The target is the allosteric (dimerisation) domain-containing protein of 2-isopropylmalate synthase LeuA, from Actinomycetota.

Target sequence: METLKELEYAGYHFEVADASLELLMRAAAGWTQDYFTLESFSVNVGHRSGSGSRAWNEVAVEVETEATVKVQVGDERLEATGRGNGPVNALDAALRSVLEGWFPQLDRLHLTDFKVRVLETRQGTAAVTRVLIDTTNGERTWTTIGVSENIIEASWQALVDSLVYGILHTPA

Starting minibinder sequence: SEEEDEREIRRLSRIIRRLKAFIPFLRDEIEELEDSDDADEEAIEYARRIIEKLEKLYDRLEKIVAEIRARRQ

Predicted complex (target, then binder):
């Protein structure tokens, strides 16, 4: 109890990845979000180069990411596909699609920044990726972090924290 | 029960993994702040206290997991 109150106060005064810090503190105190449970997700990245059979101004270079998420919300299993210019946008679109009818707060949440940093481990051979996401609901702005050797997993961690924090702190 | 213990170990292990990743991130951020000419000493001191509390939490959770596993031996 005392530790929880101290951790909550600490999150107020530390600006980097503040939302992820708060959610971690809440989890340590026994709180676990029950808005949804992940069953699976997949991400497919497509690349299409322009064709020389078209006019020069019709050369299309598209990088398109498609994400499919399968989640359980309450007693229902839901699946949706989202698209975006990267894995975070695609996963965000897919996740919002399955959650939209349950959490109207999501309409107010907007991802405002996305940063990726690849770091070496202590052994210097395996890369660890940090993904940072900034989000706003129009009144608050917060930052979340995901960390993994896999950029897609790191993106998922940061995104889930972003939306969970937004649902928790945004009036319906 | 055995099922409750396994579920608790999984929950605590997830938190421990996030702590293992989050603490070094915070240390890196503090080092950047300390190297800045515009260092805010009050913010840095506060951040160090947060890290200290997170390290204590990490140690406590590791101990709890070890105790649960020892009961199953």
């Amino acid at each position: 109890m005392e530790t929880l109150k101290e951790l909550e106060y600490a999150g107020y005064h530390f600006e980097v990845a503040d939302a992820s810090l708060e959610l971690l503190m809440r989890a340590a105190a026994g709180w676990t979000q029950d808005y949804f449970t992940l069953e699976s997700f997949s991400v497919n990245v497509g690349h299409r180069s322009g064709s020389g059979s078209r006019a020069w101004n019709e050369v299309a270079v598209e990088v398109e990411t498609e994400a499919t998420v399968k989640v359980q919300v309450g007693d229902e299993r839901l699946e949706a596909t989202g698209r975006g210019n990267g894995p975070v946008n695609a996963l965000d679109a897919a996740l919002r699609s399955v959650l939209e009818g349950w959490f109207p707060q999501l309409d107010r949440l907007h991802l405002t920044d996305f940063k990726v940093r690849v770091l070496e481990t202590r052994q210097g051979t395996a890369a660890v990726t940090r993904v940072l996401i900034d989000t706003t609901n129009g009144e608050r702005t917060w930052t979340t972090i995901g960390v993994s050797e896999n950029i897609i997993e790191a993106s998922w961690q940061a995104l889930v924290d972003s939306l969970v924090y937004g649902i928790l702190h945004t009036p319906a | 029960s055995e099922e409750e213990d396994e579920r608790e170990i999984r929950r605590l292990s997830r938190i421990i993994r996030r702590l293992k990743a989050f603490i070094p991130f915070l240390r890196d951020e503090i080092e950047e702040l300390e190297d800045s000419d515009d260092a805010d000493e009050e913010a840095i001191e506060y951040a160090r206290r947060i890290i200290e509390k997170l390290e204590k939490l990490y140690d406590r959770l590791e101990k709890i997991v070890a105790e649960i596993r020892a009961r199953r031996q």

Every structure here is computed rather than measured, as is every verdict on whether a mutation strengthens, weakens or preserves binding.

## Design 1: L19I, F22L, P24D, K56R

The first design makes L19I, F22L and P24D in the binder's first helix and K56R in its second. Predicted affinity for the target falls sharply.

In the starting design, binder F22 nestles among target A17, L21, L24 and I145, and binder L19 also leans on target L24. Binder P24 only grazes target R130, and K56 has no lasting contact. The variant cannot be placed reliably on the target, so there are no new contacts to read. A smaller leucine may underfill the hydrophobic site of F22, but the four mutations cannot be separated. The starting design remains the template, the best design so far, on which the next is built.

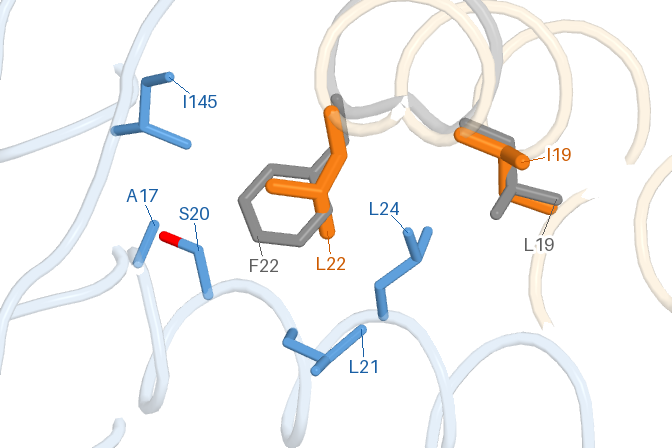
Binder mutations F22L and L19I near target A17, L21, L24 and I145, with old side chains in gray, new ones in orange and target residues in blue. The close-ups each come from a single predicted structure, whose polar contacts are dashed; the text counts only contacts that most of the models share.

## Design 2: A47L

A47L, in the binder's second helix, seems to help binding in the prediction.

The alanine touches target F14, whereas the leucine rests against target V16. A longer hydrophobic side chain can reach surface that a methyl group cannot, and burying the valine plausibly accounts for the gain. Since the mutation is made alone, it earns the credit, and L47 joins the template.

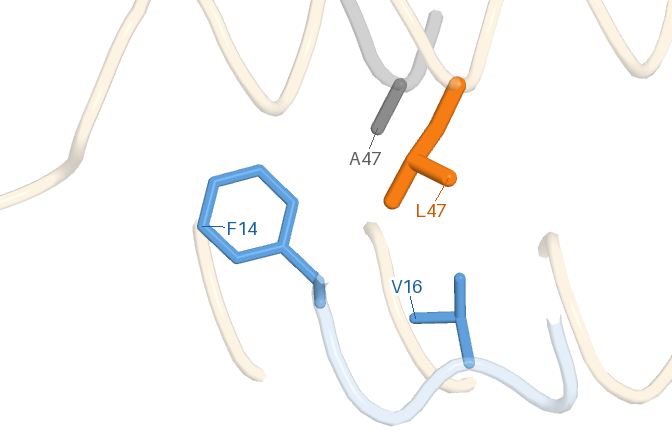
Binder mutation A47L with target F14 and V16.

## Design 3: L19I, L57A

Pairing L19I in the first helix with L57A in the second is predicted to benefit binding relative to the template.

Binder I19 keeps the leucine's contact with target L24. Binder L57 lies against target M25 and A28, but the alanine only brushes A28, and binder L61 now settles against that residue. Binder R11 also loses its hydrogen bond to the backbone of target A27.

These contacts do not readily explain an improvement. Trimming position 57 may let the helix seat differently, though either mutation could be responsible. L19I is evidently tolerable here, which points to the other mutations in design 1. Both changes are carried forward.

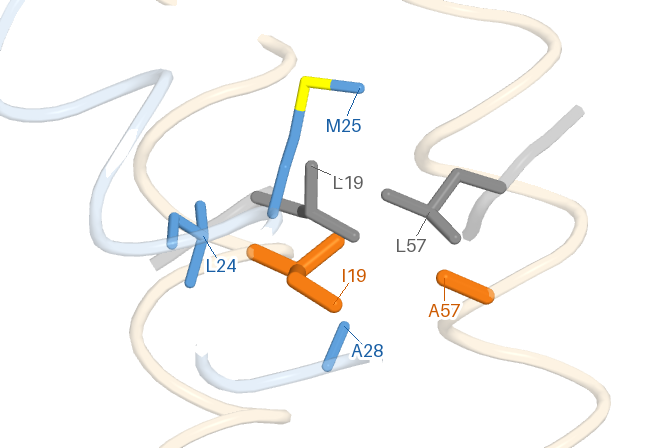
Binder mutations L57A and L19I with target L24, M25 and A28.

## Design 4: L54S

With L54S in the second helix, the variant is expected to bind much less strongly than the template.

Binder L54 sits against target L21, part of the hydrophobic helix face that also carries L24 and M25. Serine gives up that contact and only skims M25. It probably leaves a gap and puts a hydroxyl group where there is little to hydrogen bond with. Position 57 can be shortened, but this position appears to need its nonpolar bulk. The template keeps L54.

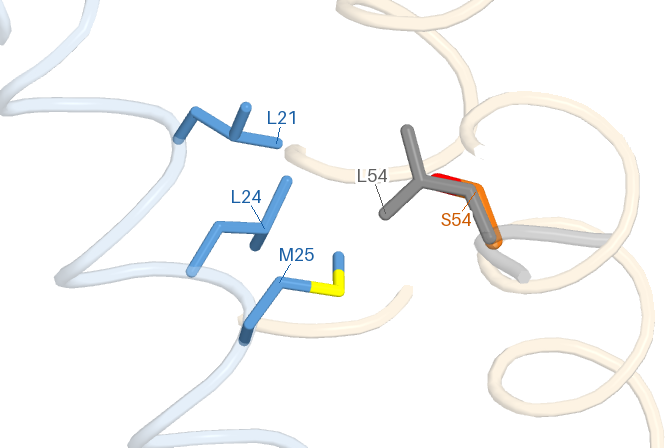
Binder mutation L54S with target L21, L24 and M25.

## Design 5: A21G

The next mutation is A21G, in the first helix. Predicted affinity stays about level.

The alanine's methyl group meets V147 on a target strand, and glycine retains just a trace of that contact. Meanwhile binder R18 comes to lie against target Q157. Either the methyl group contributes little or the new contact offsets its loss. With no clear gain, the template retains A21.

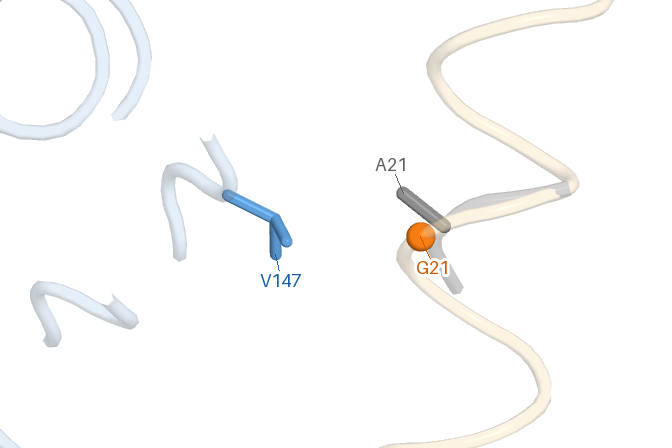
Binder mutation A21G beside target V147.

## Design 6: I15L, I19M, F22N, F25R

Taken together, I15L, I19M, F22N and F25R, all in the first helix, look very damaging to predicted binding.

In the template, binder I15 covers target A27 and A28, I19 meets target L24, and F22 occupies its hydrophobic site. Binder F25 spreads across target V16, A17, R130, L132 and I145. No trustworthy arrangement of the complex emerges for the variant.

The first two substitutions are conservative, while the others replace aromatic rings with polar groups and bring a positive charge toward target R130. Loss of the rings is the likelier cause, although it is not isolated. None of the mutations is kept.

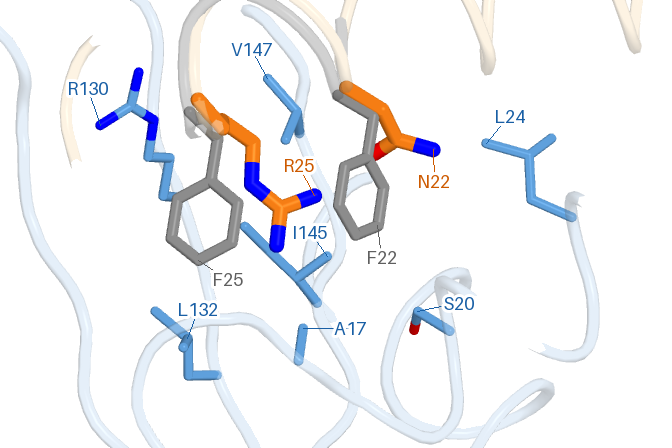
Binder mutations F25R and F22N, with the variant laid onto the template's pose, near target A17, L24, R130, L132 and I145.

## Design 7: I15K, I19M, F22T, R49Y

The combination of I15K, I19M and F22T in the first helix with R49Y in the second is computed to be strongly detrimental to binding.

The binder shifts on the target. Its K15 hydrogen bonds to target T32, and M19 moves over target A27 and A28. Binder T22 holds on to target L24 but loses the ring's contacts with A17, L21 and I145. Binder Y49 just reaches target E6, where the arginine had no stable partner.

New contacts appear, including binder L26 with target L21, but binder F25, L54 and L61 lose target L132, L21 and A28 respectively. A fresh hydrogen bond seems poor compensation for disturbing so much hydrophobic packing. The template is unchanged.

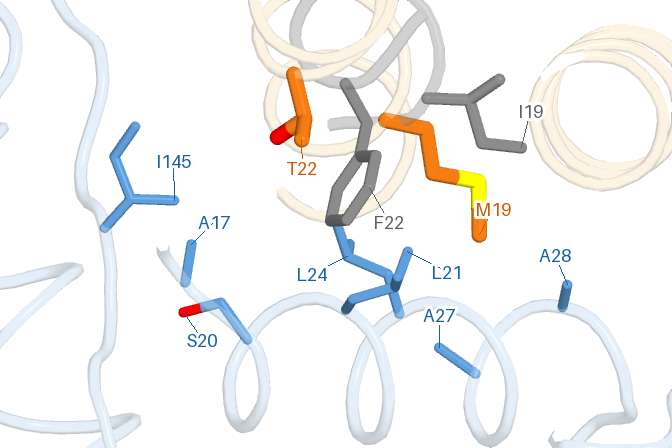
Binder mutations F22T and I19M with target A17, L21, L24, A27, A28 and I145.

## Design 8: R14Y, E29Q, K53R, D59Q

Carrying R14Y and E29Q in the first helix and K53R and D59Q in the second, this variant is predicted to bind more strongly than the template.

Binder E29 sits near target E15, pairing two negative charges. Glutamine has a similar shape without the charge and lies against E15, which plausibly relieves a repulsion. Binder K53 only grazes target T3, whereas the arginine rests on target M25. Binder Y14 picks up a faint contact with target Q157, and position 59 stays off the interface.

Binder R18 also gains contact with target L24 and Q157, including a hydrogen bond to Q157, while binder I15 loses target A28. The credit cannot be divided, and all four mutations enter the template.

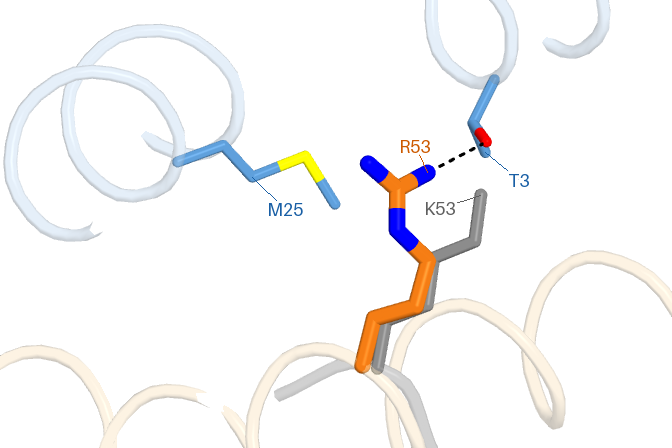
Binder mutation K53R with target T3 and M25.

## Design 9: F25D

This design makes only F25D, in the first helix. Computed affinity drops steeply.

The template's phenylalanine touches target E15, V16, A17, R130, L132 and I145. Aspartate keeps only R130 and forms a salt bridge with it, while binder D28 loses its own bridge to that arginine. One ion pair thus replaces another, and the ring's hydrophobic contacts disappear. Gains elsewhere, such as a hydrogen bond from binder Q29 to the backbone of target E15, apparently fall well short. F25 stays.

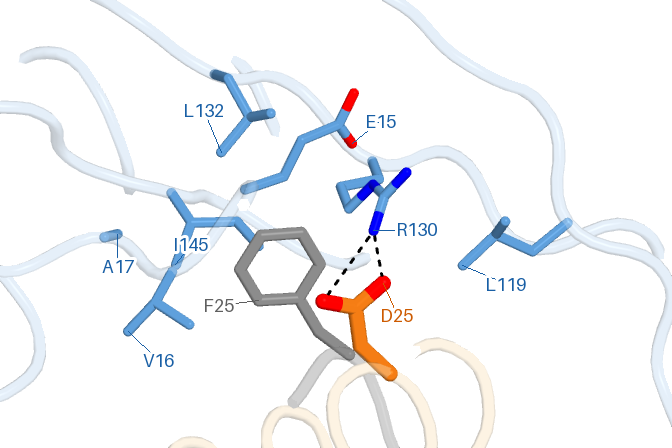
Binder mutation F25D with target E15, V16, A17, R130, L132 and I145.

## Design 10: R18K, F25Q, A43G, Y46F

R18K and F25Q in the first helix, together with A43G and Y46F in the second, seem to hurt modelled binding badly.

In the template, binder R18 forms a salt bridge with target D161 and hydrogen bonds to target Q157 and the backbone of I145. Lysine preserves the charge but lacks the broad guanidinium group that can serve several partners. Binder A43 and Y46 make only glancing contact with target Y12 and L7.

The variant's position on the target is too uncertain to interpret. Losing the F25 ring could be enough to explain the result, so the cost of R18K remains unknown. The template stands.

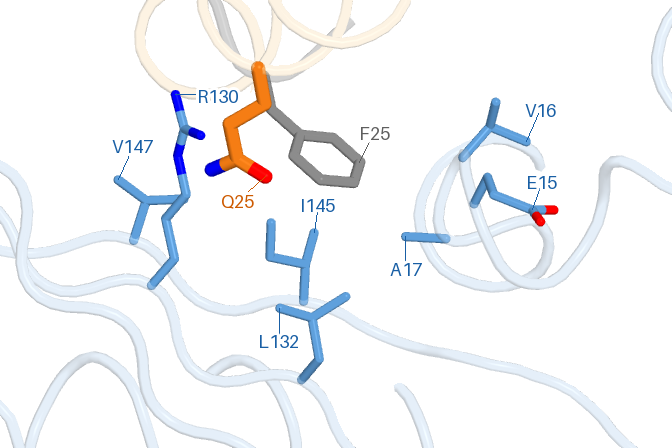
Binder mutation F25Q, with the variant laid onto the template's pose, near target V16, A17, R130, L132 and I145.

## Design 11: E8Q

E8Q, early in the first helix, is expected to be roughly neutral for binding.

Neither side chain makes a persistent contact with the target. This is the same chemical swap as E29Q, but here there seems to be no nearby target charge for it to act on. The template keeps E8.

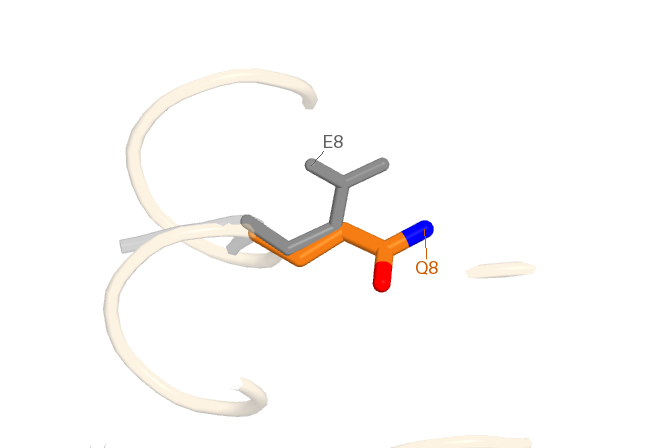
Binder mutation E8Q, with no target residue close enough to be drawn.

## Design 12: F25S, D28E

With F25S and D28E in the first helix, the variant is modelled as binding far more weakly than the template.

Binder E28 preserves the salt bridge to target R130, and binder Q29 gains a hydrogen bond to the backbone of target E15. Binder S25, however, touches only R130, giving up the rest of the ring's site. Because the charge pairing survives, the missing ring is the more likely explanation. Neither mutation is adopted.

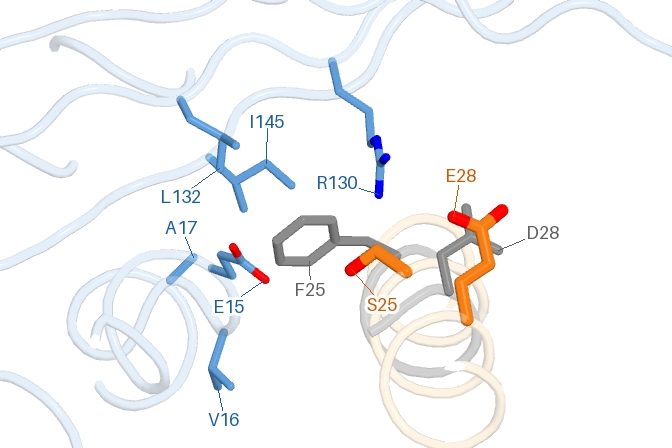
Binder mutations F25S and D28E with target V16, A17, R130, L132 and I145.

## Design 13: I15L, F25S, L33A, I50L

Here I15L, F25S and L33A in the first helix accompany I50L in the second. Predicted affinity is much lower.

Binder L15 keeps target A27 and adds L24, and binder L50 meets target L21 as the isoleucine did. Binder A33 loses the leucine's contact with target Y12. Binder S25 now hydrogen bonds to target R130 but again abandons the hydrophobic surface. Elsewhere, binder I19 loses target L24 and D28 loses its salt bridge, while F22 reaches target S20 and A57 reaches M25.

F25S is shared with design 12 and is the leading suspect, though the other changes may contribute. All four are dropped.

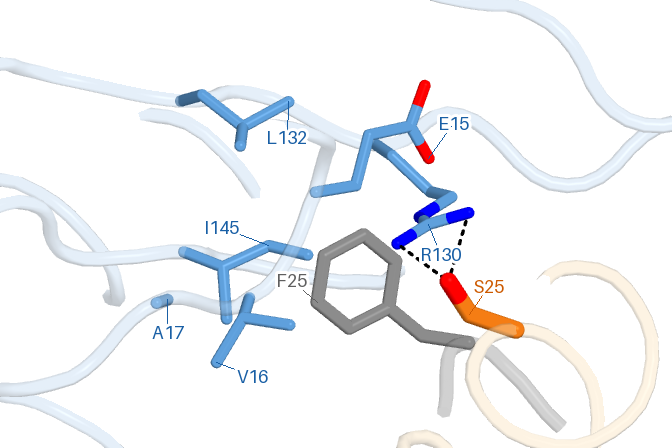
Binder mutation F25S with target E15, V16, A17, R130, L132 and I145.

## Design 14: F25L

F25L, alone in the first helix, appears to weaken predicted binding severely.

Leucine retains target R130 and I145 but no longer reaches E15, V16, A17 or L132. New contacts from binder F22, Q29 and D40, with target V16, F14 and Y12 respectively, do not rescue it. Unlike aspartate or serine, leucine is hydrophobic, so nonpolar character alone seems insufficient. The site probably needs the breadth and flat shape of the ring, and the template keeps F25.

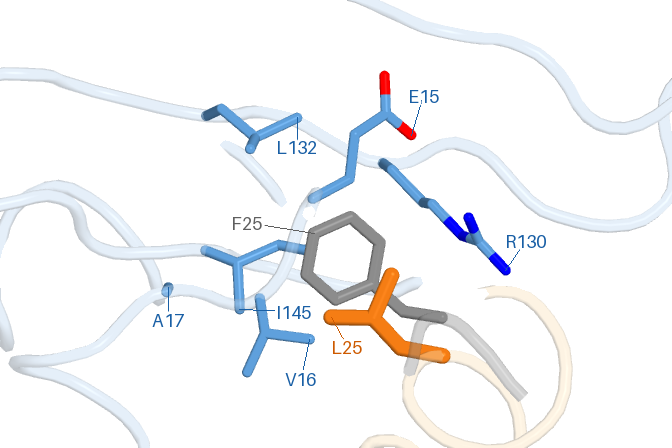
Binder mutation F25L with target V16, A17, R130, L132 and I145.

## Design 15: R18Q, F22K, E32Q, D40M

R18Q, F22K and E32Q in the first helix, with D40M in the connecting loop, are predicted to be highly unfavorable for binding.

Binder Q18 only brushes target L24 and Q157, losing the arginine's hydrogen bonds and its salt bridge to target D161. Binder K22 still touches target L24 and I145 but loses A17 and L21, and it brings a charge into nonpolar surroundings. Positions 32 and 40 give up marginal contacts with target R117 and Y12.

Binder F25, L33 and L54 also lose contacts, although L26 gains target L21. The changes at 18 and 22 are the probable causes, in unknown proportion. Nothing is carried forward.

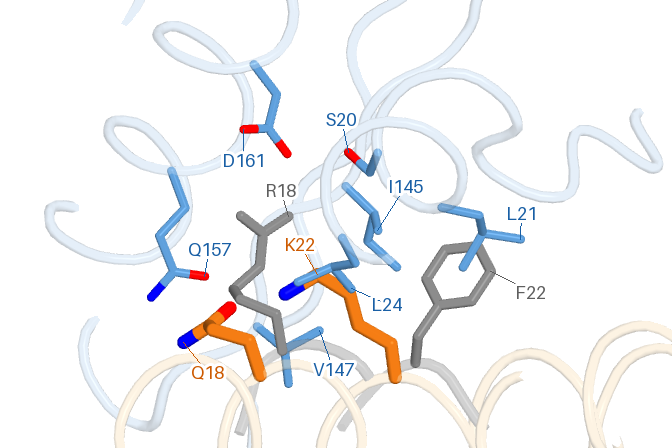
Binder mutations F22K and R18Q with target L21, L24, I145, Q157 and D161.

## Design 16: A21M, P24V, R53P, L61V

With A21M and P24V in the first helix and R53P and L61V in the second, the variant is expected to bind about as strongly as the template.

Binder M21 keeps target V147 and extends to V128, while binder V24 trades a light touch on target R130 for one on L119. Binder P53 has only slight contact with target M25, and V61 still meets target A28. Binder D28 loses its salt bridge to target R130, but E32 forms one with target R117. Binder F25 slips away from target A17 and L132.

Gains and losses may cancel, though the contacts do not explain why proline, which usually strains a helix, is tolerated at 53. The template is retained.

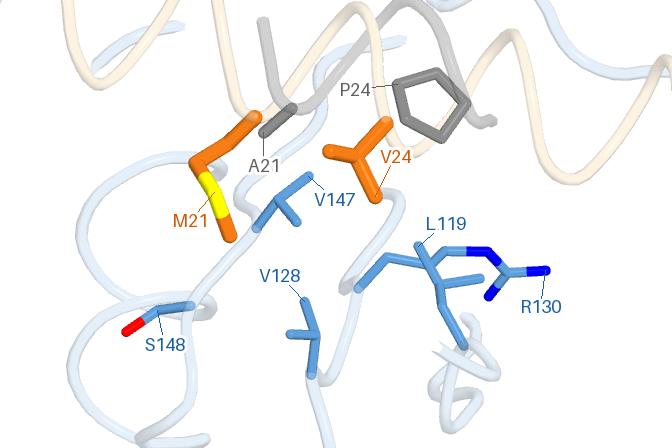
Binder mutations A21M and P24V with target L119, V128, R130 and V147.

## Design 17: R18H, A21M, E32H, R60Y

This design combines R18H, A21M and E32H in the first helix with R60Y in the second. Predicted affinity worsens greatly.

The variant finds no dependable binding position. In the template, binder E32 and R60 merely skim target R117 and A28, and A21M is tolerated in design 16. That leaves R18H as the main suspect, without isolating it. Histidine is shorter than arginine and mostly uncharged, so it is unlikely to reproduce the links to target D161, Q157 and the I145 backbone. The template stays as it is.

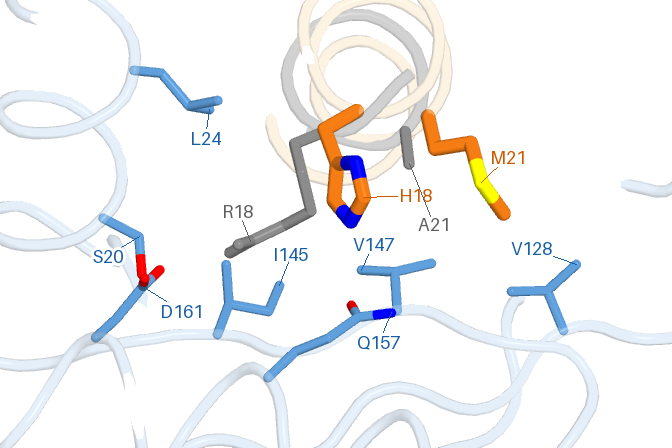
Binder mutations R18H and A21M with target V128, I145, V147, Q157 and D161.

## What the predictions favor

The best design overall is design 8, which carries R14Y, L19I, E29Q, A47L, K53R, L57A and D59Q. It is predicted to bind far better than the starting design, and its interface is modelled with confidence.

Its sequence: SEEEDEREIRRLSYIIRRIKAFIPFLRDQIEELEDSDDADEEAIEYLRRIIERLEKAYQRLEKIVAEIRARRQ

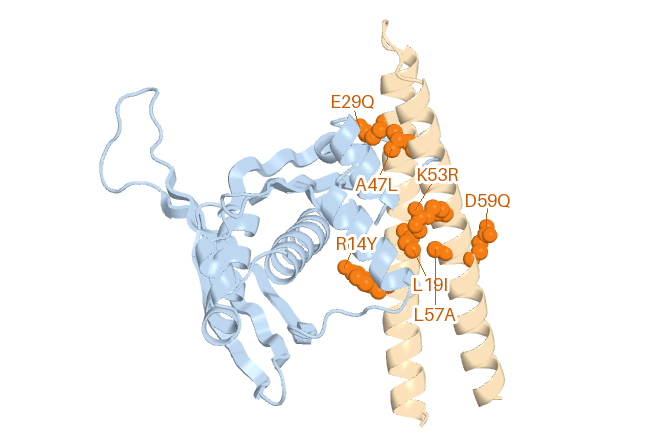
The whole final complex, with the target in pale blue, the binder in pale orange and side chains that differ from the start as orange spheres.

The predictions favor a broad aromatic ring at binder position 25, spanning target V16, A17, R130, L132 and I145. Even leucine falls far short there. They also favor F22, against target A17, L21, L24 and I145, and R18, linked to target D161, Q157 and the I145 backbone. Every design that replaces either fares much worse, although those replacements always come with other mutations.

On the second helix, the modelled interface prefers leucine at 54, against target L21 and M25, and leucine over alanine at 47, against target V16. Binder I19, I50 and L61 extend the hydrophobic contact, and a small residue is acceptable at 57. Neutral glutamine at 29 appears to suit target E15, while positions 8 and 21 tolerate some variation.

The changes to avoid, by these predictions, are shrinking the side chains at 22, 25 and 54, making them polar, or disturbing the R18 network. In these designs, a new salt bridge or hydrogen bond never makes up for losing either phenylalanine ring.